# Reading a Minibinder's Interface with an Alteromonas ATPase-Domain Protein

The surface covered here is a mixed one: a helix with greasy and positively charged side chains, the exposed edge of a neighbouring strand, the loop joining them, and part of a more distant helix. It belongs to an ATPase BadF/BadG/BcrA/BcrD type domain-containing protein from Alteromonas, and the binder is an 80-residue minibinder.

Target sequence: MVKHEYIIGIDGGGSHCRAVLQSSDGKIVGEGVSGASNIMSDPQQALQSIVSACKAAIADANLSLSLSNVVVMAGLAGANIPKAKTYFLSLPMPFKRIHVMSDLHAACFGAHEGASGGLIICGTGSAATCHRDGTFKDIGGYGLSLGDNGSAAWLGLQAVKITLLTMDGVHQESALAKRVVEQLQARTASDVVTITSSYKPSHYGELAPLVTACHEAGCKTATEIIREGARYIHSIIITLNEYYRSFCKTAGDSSVMPVCVVGGLAQTYIPLLPNDIQQSLCAPKTNAQRGAIGYFLQVESAKR

Starting binder sequence: MSSPKNIANMDFRQILARLSDADAAELARLYEESGFGTLSPDPRDQSVTDPEMVPVDAEDPDHVARMARMRELFEKADRA

Predicted complex (target, then binder):
């Protein structure tokens, strides 16, 4: 199957869809980018974005390749939800074949080039997983209303919450609250509520730089929020290591999970982690779209 | 009164509850036959399995027909 096929790996998230085209000889020969591709929130738009990214990658490779001759391996936001995945896969597909997996799993597999290891993403939202010998265990990824601790959206939400408490006189004044009021152009607590009433996680995430900047400038309120995020990341790494060891069939496994912490807040949190945890961190070796291809090829070879 | 519903906002429980017993049984059967895993047709039972990777193969006409029928059932639940 795969030795003579063109394969496109997809990383499809809430804001961008990224494609890499692997030629029949196994080389990456093209790349493409398009818009939002969350199959939970908008499966029709996700398909359009995937098609557009695939066409861009084929054009980048200078090939006259029809989509009907391409196998697609897609790591997609929303694919961890069985209904979302099944409905998306029921749509009319222009590809020879398509496989869908979790975007988090594709990213983790790519970060370690198929080896066992963990991944923590601190972007607009937060989620984590570990992989060992074909088994994944996820932590978080529940969305801002129930989780996303340590994410940019979570920082922004904490900043808005503390600003309201400050305006009510419950919390002492801070540079952070002052910056939030200035950025929202709010005069009253009612203004803050009205402005943020339609906020999505991305809008809260746009406030995260105020929290990090205030923390760097010595604002105690911002530092307390940042430290709460760091404690969460630390707890996640500990918990993932426990799951990682539990996957080992040999009693007394003391191995330490290699782990990647990625996303815009990684450099904020990493220095706040214990030194032994920092020593276990590694940089991701490759991206999610290549991880999707790698996972598919590994799974297909094992079926024999 | 809620806004018009769309399939993206429904989970399997909601979808199955909006289908007749026969259509729910057919959706569950198509789910299994297509390789997605198992799905209980009873909307009160949250039993569903989901393998990490399931291929959609455009060169298999039986597979294409099953996908088209599943899409029809999803869309029927959306209209209900």
């Amino acid at each position: 199957m795969v030795k003579h096929e063109y394969i496109i790996g997809i990383d499809g998230g809430g804001s961008h869809c990224r494609a890499v085209l692997q030629s029949s000889d196994g080389k990456i020969v093209g790349e493409g980018v398009s818009g939002a591709s969350n199959i939970m929130s908008d499966p029709q738009q996700a398909l359009q974005s995937i098609v557009s990214a695939c066409k861009a990658a084929i054009a980048d490779a200078n090939l006259s390749l029809s989509l009907s001759n391409v196998v697609v391996m897609a790591g997609l936001a929303g694919a961890n939800i069985p209904k979302a995945k099944t409905y998306f896969l029921s749509l009319p597909m222009p590809f020879k074949r398509i496989h869908v997996m979790s975007d988090l799993h594709a990213a983790c597999f790519g970060a370690h080039e198929g080896a066992s290891g963990g991944l923590i993403i601190c972007g607009t939202g937060s989620a984590a997983t570990c992989h060992r010998d074909g088994t994944f265990k996820d932590i978080g990824g529940y969305g801002l209303s129930l989780g996303d601790n340590g994410s940019a959206a979570w920082l922004g939400l904490q900043a808005v919450k503390i600003t309201l408490l400050t305006m009510d006189g419950v919390h002492q004044e801070s540079a952070l609250a002052k910056r939030v009021v200035e950025q929202l152009q709010a005069r009253t607590a009612s203004d803050v509520v009205t402005i943020t009433s339609s906020y999505k996680p991305s809008h809260y995430g746009e406030l995260a730089p105020l929290v990090t900047a205030c923390h760097e400038a010595g604002c105690k309120t911002a530092t307390e929020i940042i430290r709460e995020g760091a404690r969460y990341i630390h707890s996640i790494i500990i918990t993932l290591n426990e799951y990682y060891r539990s996957f080992c069939k040999t009693a007394g496994d003391s191995s330490v999970m290699p782990v990647c912490v990625v996303g815009g807040l990684a450099q904020t949190y990493i220095p706040l982690l214990p030194n032994d945890i920092q020593q276990s961190l590694c940089a991701p070796k490759t991206n999610a779209q290549r991880g999707a291809i790698g996972y598919f090829l590994q799974v297909e070879s094992a079926k024999r | 009164m809620s806004s018009p519903k769309n399939i993206a906002n429904m989970d399997f429980r909601q979808i199955l509850a909006r289908l007749s017993d026969a259509d729910a049984a057919e959706l569950a059967r198509l789910y299994e036959e297509s390789g997605f895993g198992t799905l209980s047709p009873d909307p009160r039972d949250q039993s569903v399995t989901d393998p990490e990777m399931v291929p959609v193969d455009a060169e298999d006409p039986d597979h294409v027909a099953r996908m088209a029928r599943m899409r029809e059932l999803f869309e029927k639940a959306d209209r209900a």

Structures and binding outcomes alike are computed, not measured, so read every effect on binding as a prediction.

In the starting model, the binder's first loop and first helix sit over the target's Lys83, with Phe12 also reaching Pro82 and Thr86. Its strand runs beside target Ile98, joined backbone to backbone through Val56. Its third helix covers target Ser90 and Thr86, while Glu52 and Met53 reach toward target His105, Tyr295 and Phe296. Each variant below is compared with the parent, meaning the best design so far.

## Asp50 to Ser with Met53 to Val

Problem: I am working through a panel of designs and would appreciate your view. In the binder's loop, Asp50 touches target Pro82 and forms a salt bridge with Lys85; Met53 reaches Met73, His99, Tyr295, Phe296 and Val299. Does making both edits help the binder stick to the target?

Solution: Yes, binding is predicted to improve, and this variant becomes the parent. Ser50 keeps Pro82 but loses the salt bridge, and Val53 keeps only Tyr295 and Phe296. Neighbouring Val54 gains Lys85 and Leu89. On balance the contacts do not explain the gain, and the two edits cannot be separated.

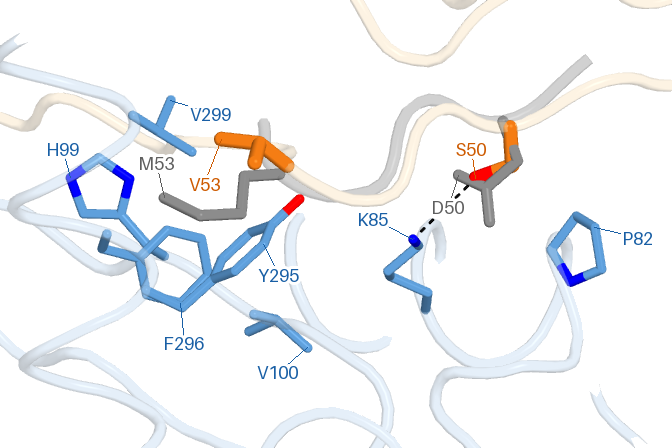
Asp50 to Ser and Met53 to Val, old side chains gray and new ones orange, near target residues (blue) including Pro82, Lys85, Tyr295 and Phe296. The close-ups each come from a single predicted structure, whose polar contacts are dashed; the text follows the consensus of the predictions, so the two can differ.

## Phe36 to Leu with Val53 to Met

Problem: Phe36, in a binder loop, rests on target Thr86 and Leu89, and Val53 lies against Tyr295 and Phe296. Would these two edits make the binder better?

Solution: Probably not; it looks worse in the prediction, and the parent stays. Leu36 has little left of its contact with Thr86 and Leu89. Met53 regains His99, and Val54 gains a backbone pairing with Val100, but Val56 no longer packs against Ile98. The loss at Phe36 may matter, though this pair cannot prove it.

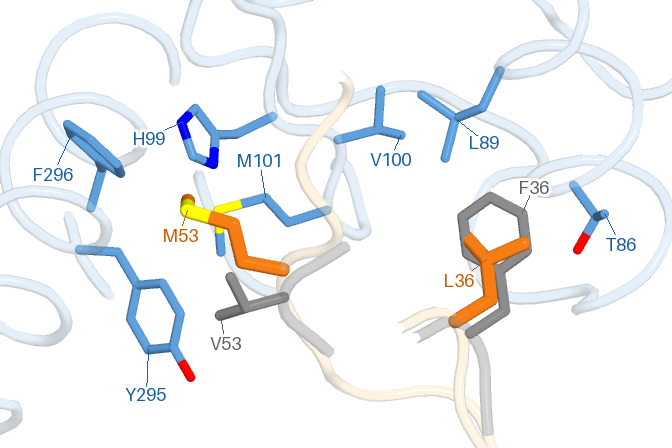
Phe36 to Leu and Val53 to Met, near target Thr86, Leu89, His99, Tyr295 and Phe296.

## Phe12 to Glu with Ile15 to Asp

Problem: On the binder's first helix, Phe12 covers target Pro82, Lys83 and Thr86, and Ile15 touches Lys83. Does the binder bind the target better with acids at both places?

Solution: No, much worse by prediction, so the parent is unchanged. The model gives no dependable placement, so new contacts cannot be read. Acids could attract Lys83, but they probably give up the greasy cover that Phe12 and Ile15 provide.

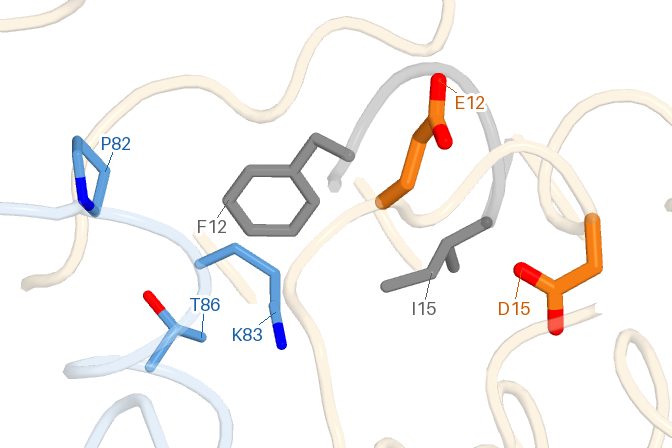
Phe12 to Glu and Ile15 to Asp, laid onto the earlier design's pose, near target Pro82, Lys83 and Thr86.

## Ala8 to Trp with Met10 to Glu and Val54 to Phe

Problem: Ala8 and Met10 sit in the binder's first loop, where the backbone of each hydrogen-bonds to target Lys83. Val54, on the strand, packs against Lys85 and Leu89. Do the three edits together strengthen the hold on the target?

Solution: No, binding is predicted to become far worse, and the parent stands. No trustworthy docked arrangement emerges. Trp8 and Phe54 are much larger than the residues they replace, so crowding is a plausible cause, but the edits were not tested apart.

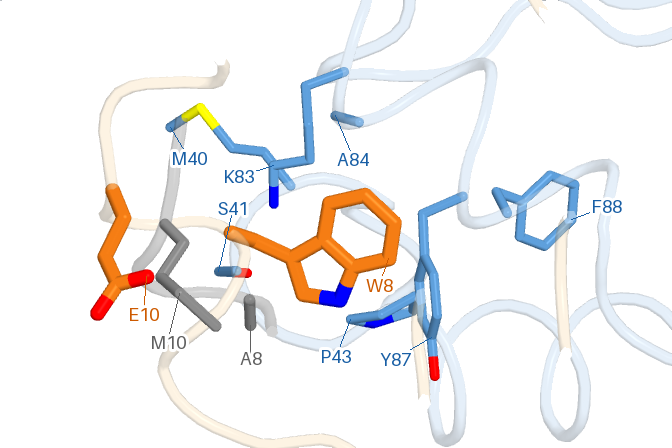
Ala8 to Trp and Met10 to Glu, laid onto the earlier design's pose, near target Pro43, Lys83 and Tyr87.

## Phe36 to Glu with Asp57 to Arg

Problem: Phe36 still rests on target Thr86 and Leu89, while Asp57, on the binder's strand, lies against target Arg97. Would the design improve with Glu36 and Arg57?

Solution: Probably not; the prediction is far worse, and the parent remains. The modelled complex is too uncertain to show new contacts. Arg57 would put like charges together beside Arg97, which may contribute.

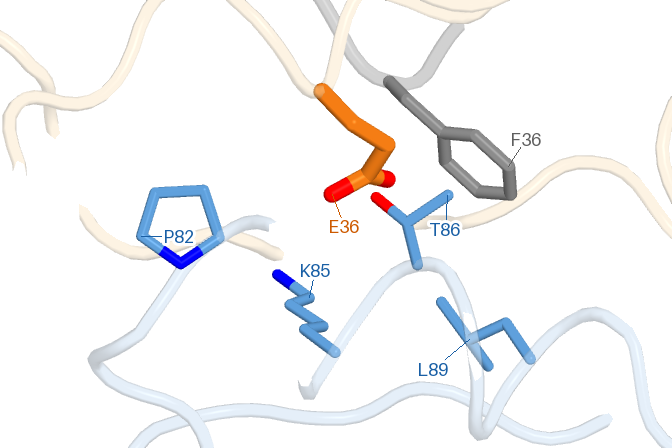
Phe36 to Glu, near target Pro82, Lys85, Thr86 and Leu89.

## Glu52 to Arg with Val56 to Leu and Phe74 to Ile

Problem: Glu52 touches target Met101 and Tyr295, and hydrogen-bonds to His105 and to the backbone of Ser102. Val56 pairs with Ile98 and packs on Leu89; Phe74, on the third helix, covers Thr86 and Tyr87. Does the binder do better with all three changed?

Solution: No, it is predicted to be far worse, and the parent is kept. The new complex cannot be placed reliably. Arg52 reverses the charge at a residue with several polar contacts, a possible cause, but the other two edits share the blame.

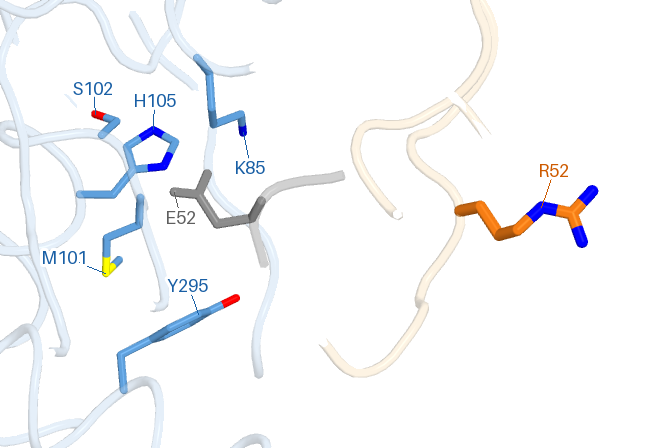
Glu52 to Arg, laid onto the earlier design's pose, near target Met101, Ser102, His105 and Tyr295.

## Met10 to Leu with Ser50 to Gly and Val56 to Phe

Problem: Met10 offers its backbone to target Lys83, Ser50 touches Pro82, and Val56 pairs with Ile98 while packing on Ile98 and Leu89. Does this trio make the binder hold the target more tightly?

Solution: No, binding is predicted to fall sharply, so the parent stays. Leu10 keeps the backbone bond to Lys83, and Phe56 keeps its pairing with Ile98, trading Leu89 for Met93. Gly50 has no lasting contact. These modest changes do not account for so large a loss.

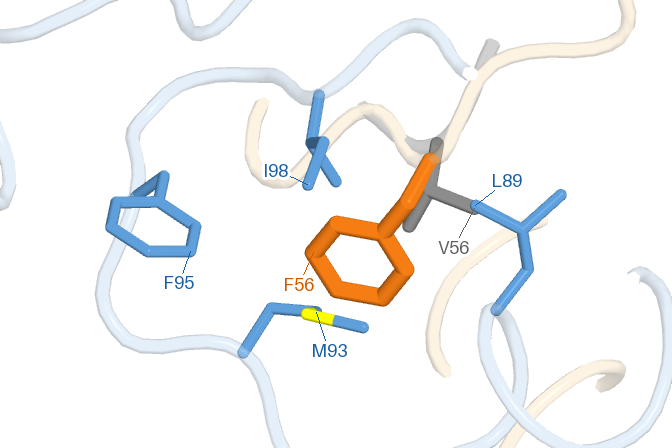
Val56 to Phe, near target Leu89, Met93, Phe95 and Ile98.

## Ile15 to Trp with Met67 to Phe

Problem: Ile15 touches target Lys83 from the first helix, and Met67 touches Ser90 from the third. Would larger aromatic side chains at both positions make the binder better?

Solution: Probably not; the prediction looks far worse, and the parent holds. The docking is unresolved, leaving no contacts to compare. Added bulk on two helices may disturb their fit, though neither edit is tested alone.

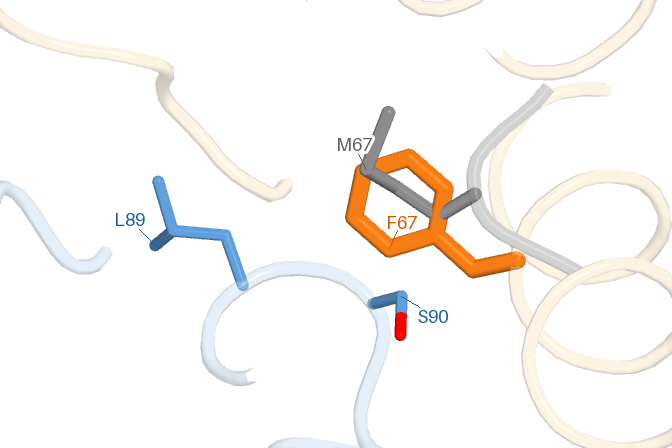
Met67 to Phe, near target Leu89 and Ser90.

## Phe36 to Met with Phe74 to Ile

Problem: Phe36 packs on target Thr86 and Leu89, and Phe74 on Thr86 and Tyr87. Does the binder bind better when both aromatics become aliphatic?

Solution: No, about the same by prediction, so the parent does not change. Met36 keeps both of its partners. Ile74 keeps Tyr87 but drops Thr86, while Met67, Met70 and Arg71 gain contacts with Leu89, Thr86 and Tyr87 respectively. Methionine is long and greasy, which probably lets it stand in for Phe36.

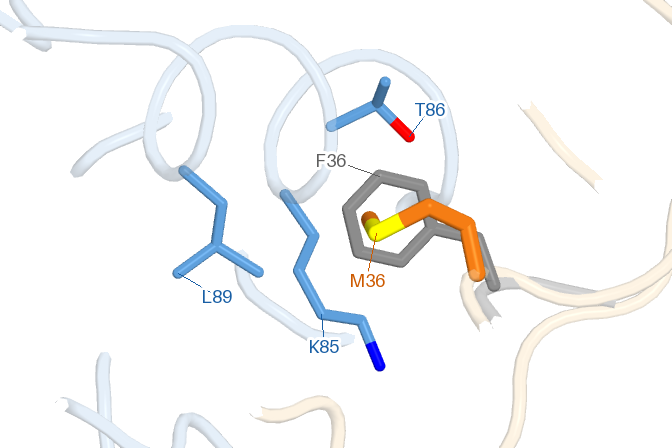
Phe36 to Met, near target Lys85, Thr86 and Leu89.

## Tyr31 to His with Arg71 to Tyr

Problem: Tyr31, on the second helix, touches target Thr86. Arg71, on the third, packs on Ser90, Leu91 and Pro92, and its side chain hydrogen-bonds to the backbone of Ser90. Do these edits improve the grip on the target?

Solution: No, the predicted binding is far worse, and the parent remains. The model cannot settle on a docked position. Tyr71 lacks arginine's long, charged side chain, which may cost contact with the Ser90 loop, but His31 may also matter.

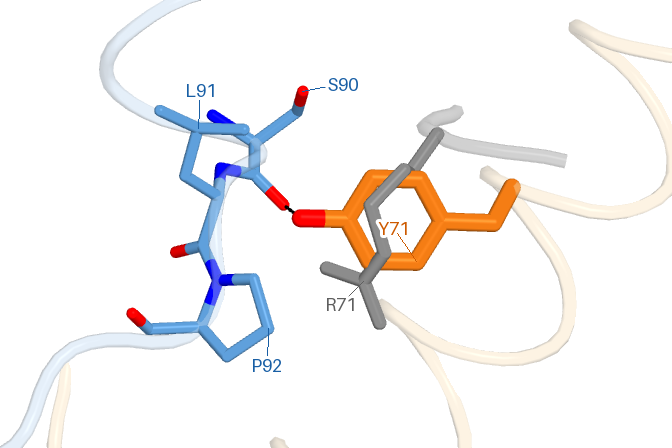
Arg71 to Tyr, near target Ser90, Leu91 and Pro92.

## Ala8 to Thr with Met10 to Glu and Val53 to Leu

Problem: Ala8 and Met10 hold target Lys83 through their backbones, and Val53 packs on Tyr295 and Phe296. Would this set of edits give a better binder?

Solution: Probably not; it is predicted to be far worse, leaving the parent in place. Without a credible pose, the contacts cannot say why. Glu10 has now appeared in two steep losses, but always in company.

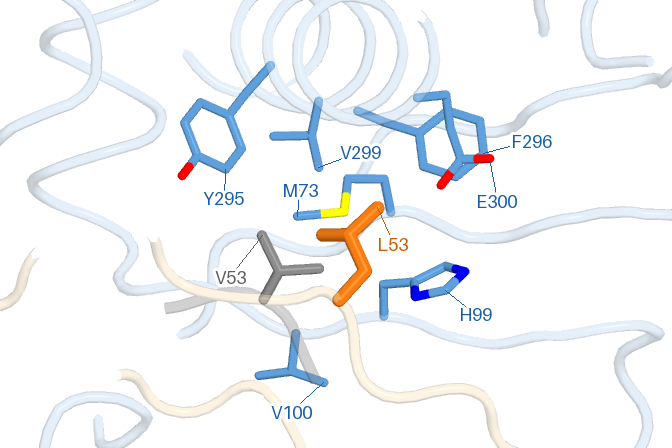
Val53 to Leu, near target His99, Tyr295, Phe296 and Val299.

## Phe36 to Leu

Problem: Here Phe36, the residue over target Thr86 and Leu89, is edited alone. Does the binder bind the target better with leucine?

Solution: No, worse by prediction, and the parent is retained. Leu36 makes only marginal contact with Thr86 and Leu89. Met67 gains Leu89, but Val54 loses Lys85. With a single edit, the loss belongs to it: leucine is probably too short to replace phenylalanine here, where the longer methionine kept contact.

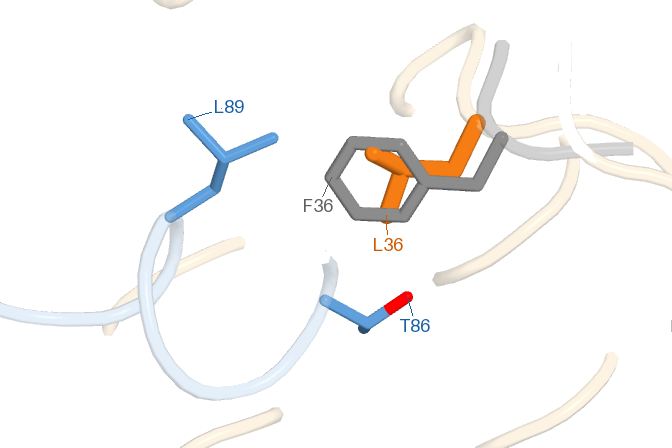
Phe36 to Leu, near target Thr86 and Leu89.

## Met10 to Ile with Val56 to Ile and Met70 to Asp

Problem: Met10 bonds to target Lys83 through its backbone, Val56 pairs with Ile98 and packs on Leu89, and Met70 only grazes Thr86. Do these three edits help the binder hold on?

Solution: No, binding is predicted to be far worse, so the parent stays. The complex is not modelled reliably enough to reveal a cause. Asp70 adds a charge where there was a greasy side chain, but nothing isolates its effect.

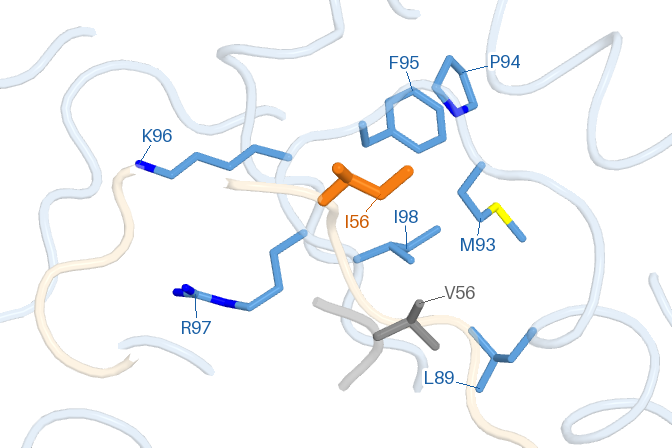
Val56 to Ile, laid onto the earlier design's pose, near target Leu89, Met93, Lys96 and Ile98.

## Ala8 to Pro with Val53 to Met and Ala58 to Phe

Problem: Ala8 bonds to target Lys83 through its backbone, Val53 packs on Tyr295 and Phe296, and Ala58, at the end of the strand, pairs with and packs on Lys96. Would the three edits make the binder better?

Solution: Probably, yes; the prediction improves, and all three edits enter the parent. Pro8 keeps its bond to Lys83, and Met53 adds His99 and Met101. Phe58 keeps the Lys96 pairing and spreads over Met93, Phe95, Lys96, Arg97 and Ile98. Val54 gains a backbone pairing with Val100, though Val56 no longer packs on Ile98. Phe58's larger greasy surface is a likely contributor, not a proven one.

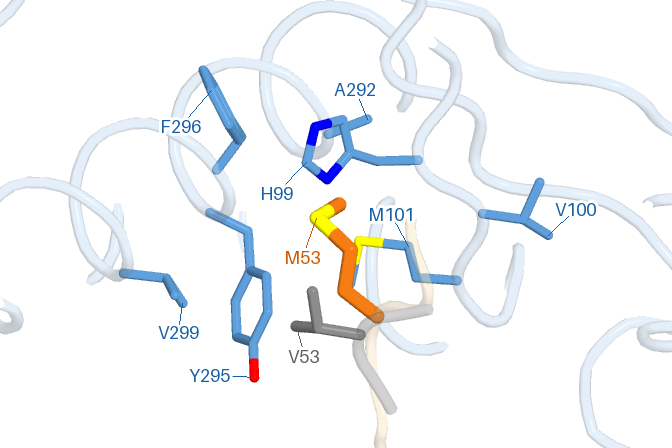
Val53 to Met, near target His99, Met101, Tyr295 and Phe296.

## Ile7 to Val with Phe12 to Trp and Phe58 to Tyr

Problem: Ile7 bonds to target Lys83 through its backbone and packs on Tyr87; Phe12 covers Pro82, Lys83 and Thr86; Phe58 spans Met93 to Ile98. Does the binder bind better with these close relatives?

Solution: No, far worse by prediction, and the parent is untouched. Val7 and Tyr58 keep the same partners, Trp12 loses only Pro82, and Met53 loses Met101. Pro8 even gains Pro43. The contacts leave this large drop unexplained.

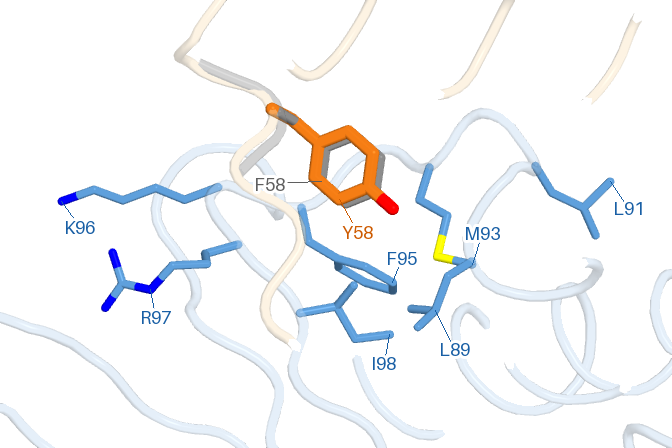
Phe58 to Tyr, near target Met93, Phe95, Lys96, Arg97 and Ile98.

## Pro55 to Glu

Problem: Pro55, on the binder's strand, touches target His99. Does this lone edit make the binder stick better to the target?

Solution: Yes, it is predicted to improve binding, and Glu55 joins the parent. It still touches His99 and now forms salt bridges with Arg97 and Arg304. Glu52 gains Phe136 but loses its bond to the Ser102 backbone, and Met53 gains Glu300. The likely reason is charge: an acid now faces two positive target residues.

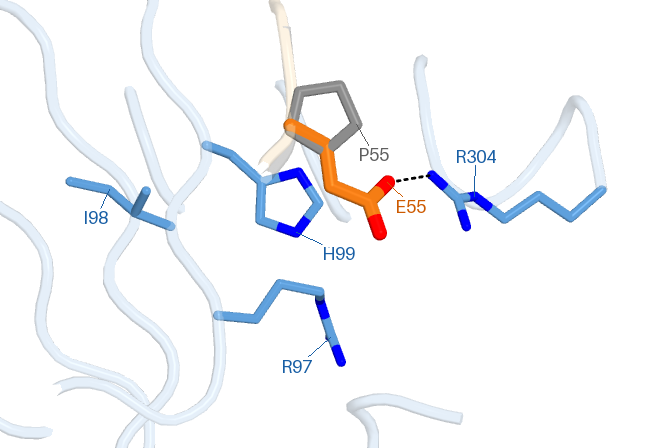
Pro55 to Glu, near target Arg97, Ile98, His99 and Arg304.

## Ser50 to Arg with Glu59 to Thr and Arg71 to Phe

Problem: Ser50 touches target Pro82 and hydrogen-bonds to Lys85, Glu59 lies on Lys96, and Arg71 packs on Ser90, Leu91 and Pro92. Would these edits improve the design?

Solution: Probably not; it looks far worse in the prediction, and the parent stands. The binder shifts on the target. Arg50 moves to Gly134, Thr59 hardly meets Lys96, and Phe71 turns to Lys83 and Tyr87. Ile7 and Met10 lose their backbone bonds to Lys83. Which edit drives the shift is unclear.

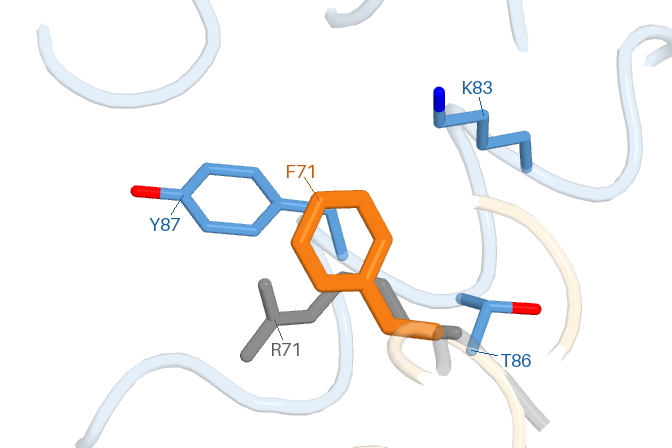
Arg71 to Phe, with the old binder laid onto the new pose, near target Lys83, Thr86 and Tyr87.

## The best design and what this target wants

The overall best is the parent carrying Pro8, Ser50, Glu55 and Phe58, with position 53 back to its original methionine. It is predicted to bind far better than the start.

Final binder sequence: MSSPKNIPNMDFRQILARLSDADAAELARLYEESGFGTLSPDPRDQSVTSPEMVEVDFEDPDHVARMARMRELFEKADRA

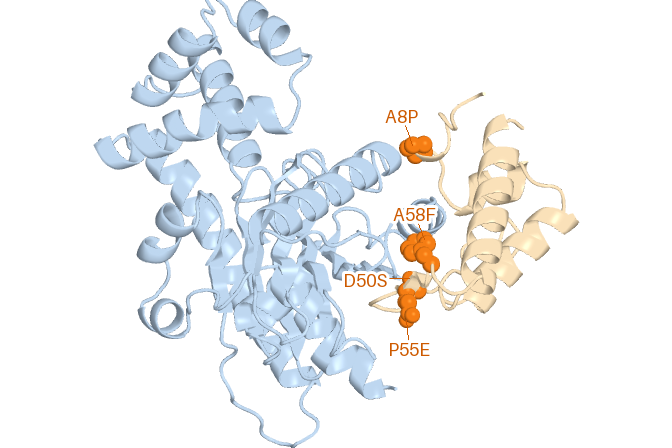
The whole final complex, with the target pale blue, the binder pale orange, and the side chains that differ from the start shown as orange spheres.

The clearest lessons come from the edits made alone. The predictions favor an acid at binder position 55, facing target Arg97 and Arg304. At position 36 they favor a long greasy side chain over Thr86 and Leu89: phenylalanine serves, methionine looks tolerable, and leucine falls short.

Other lessons are less certain because edits came together. A large aromatic at position 58 suits the stretch from Met93 to Ile98, and phenylalanine is the safer choice, since tyrosine was tried only within a losing set. Position 53 accepts methionine or valine beside Tyr295 and Phe296, with no clear preference. Serine works at position 50, while glycine and arginine appeared only in steep losses.

Keep the first loop's backbone bonds to Lys83, greasy Phe12 and Ile15 on the first helix, Val56 in the strand pairing with Ile98, and Arg71 beside Ser90 to Pro92. Every set that altered Met10, Phe12, Ile15, Val56 or Arg71 is predicted to do far worse, although none of these was tested alone. Be wary, too, of placing positive charge at position 57, next to Arg97, or of replacing Glu52 near His105.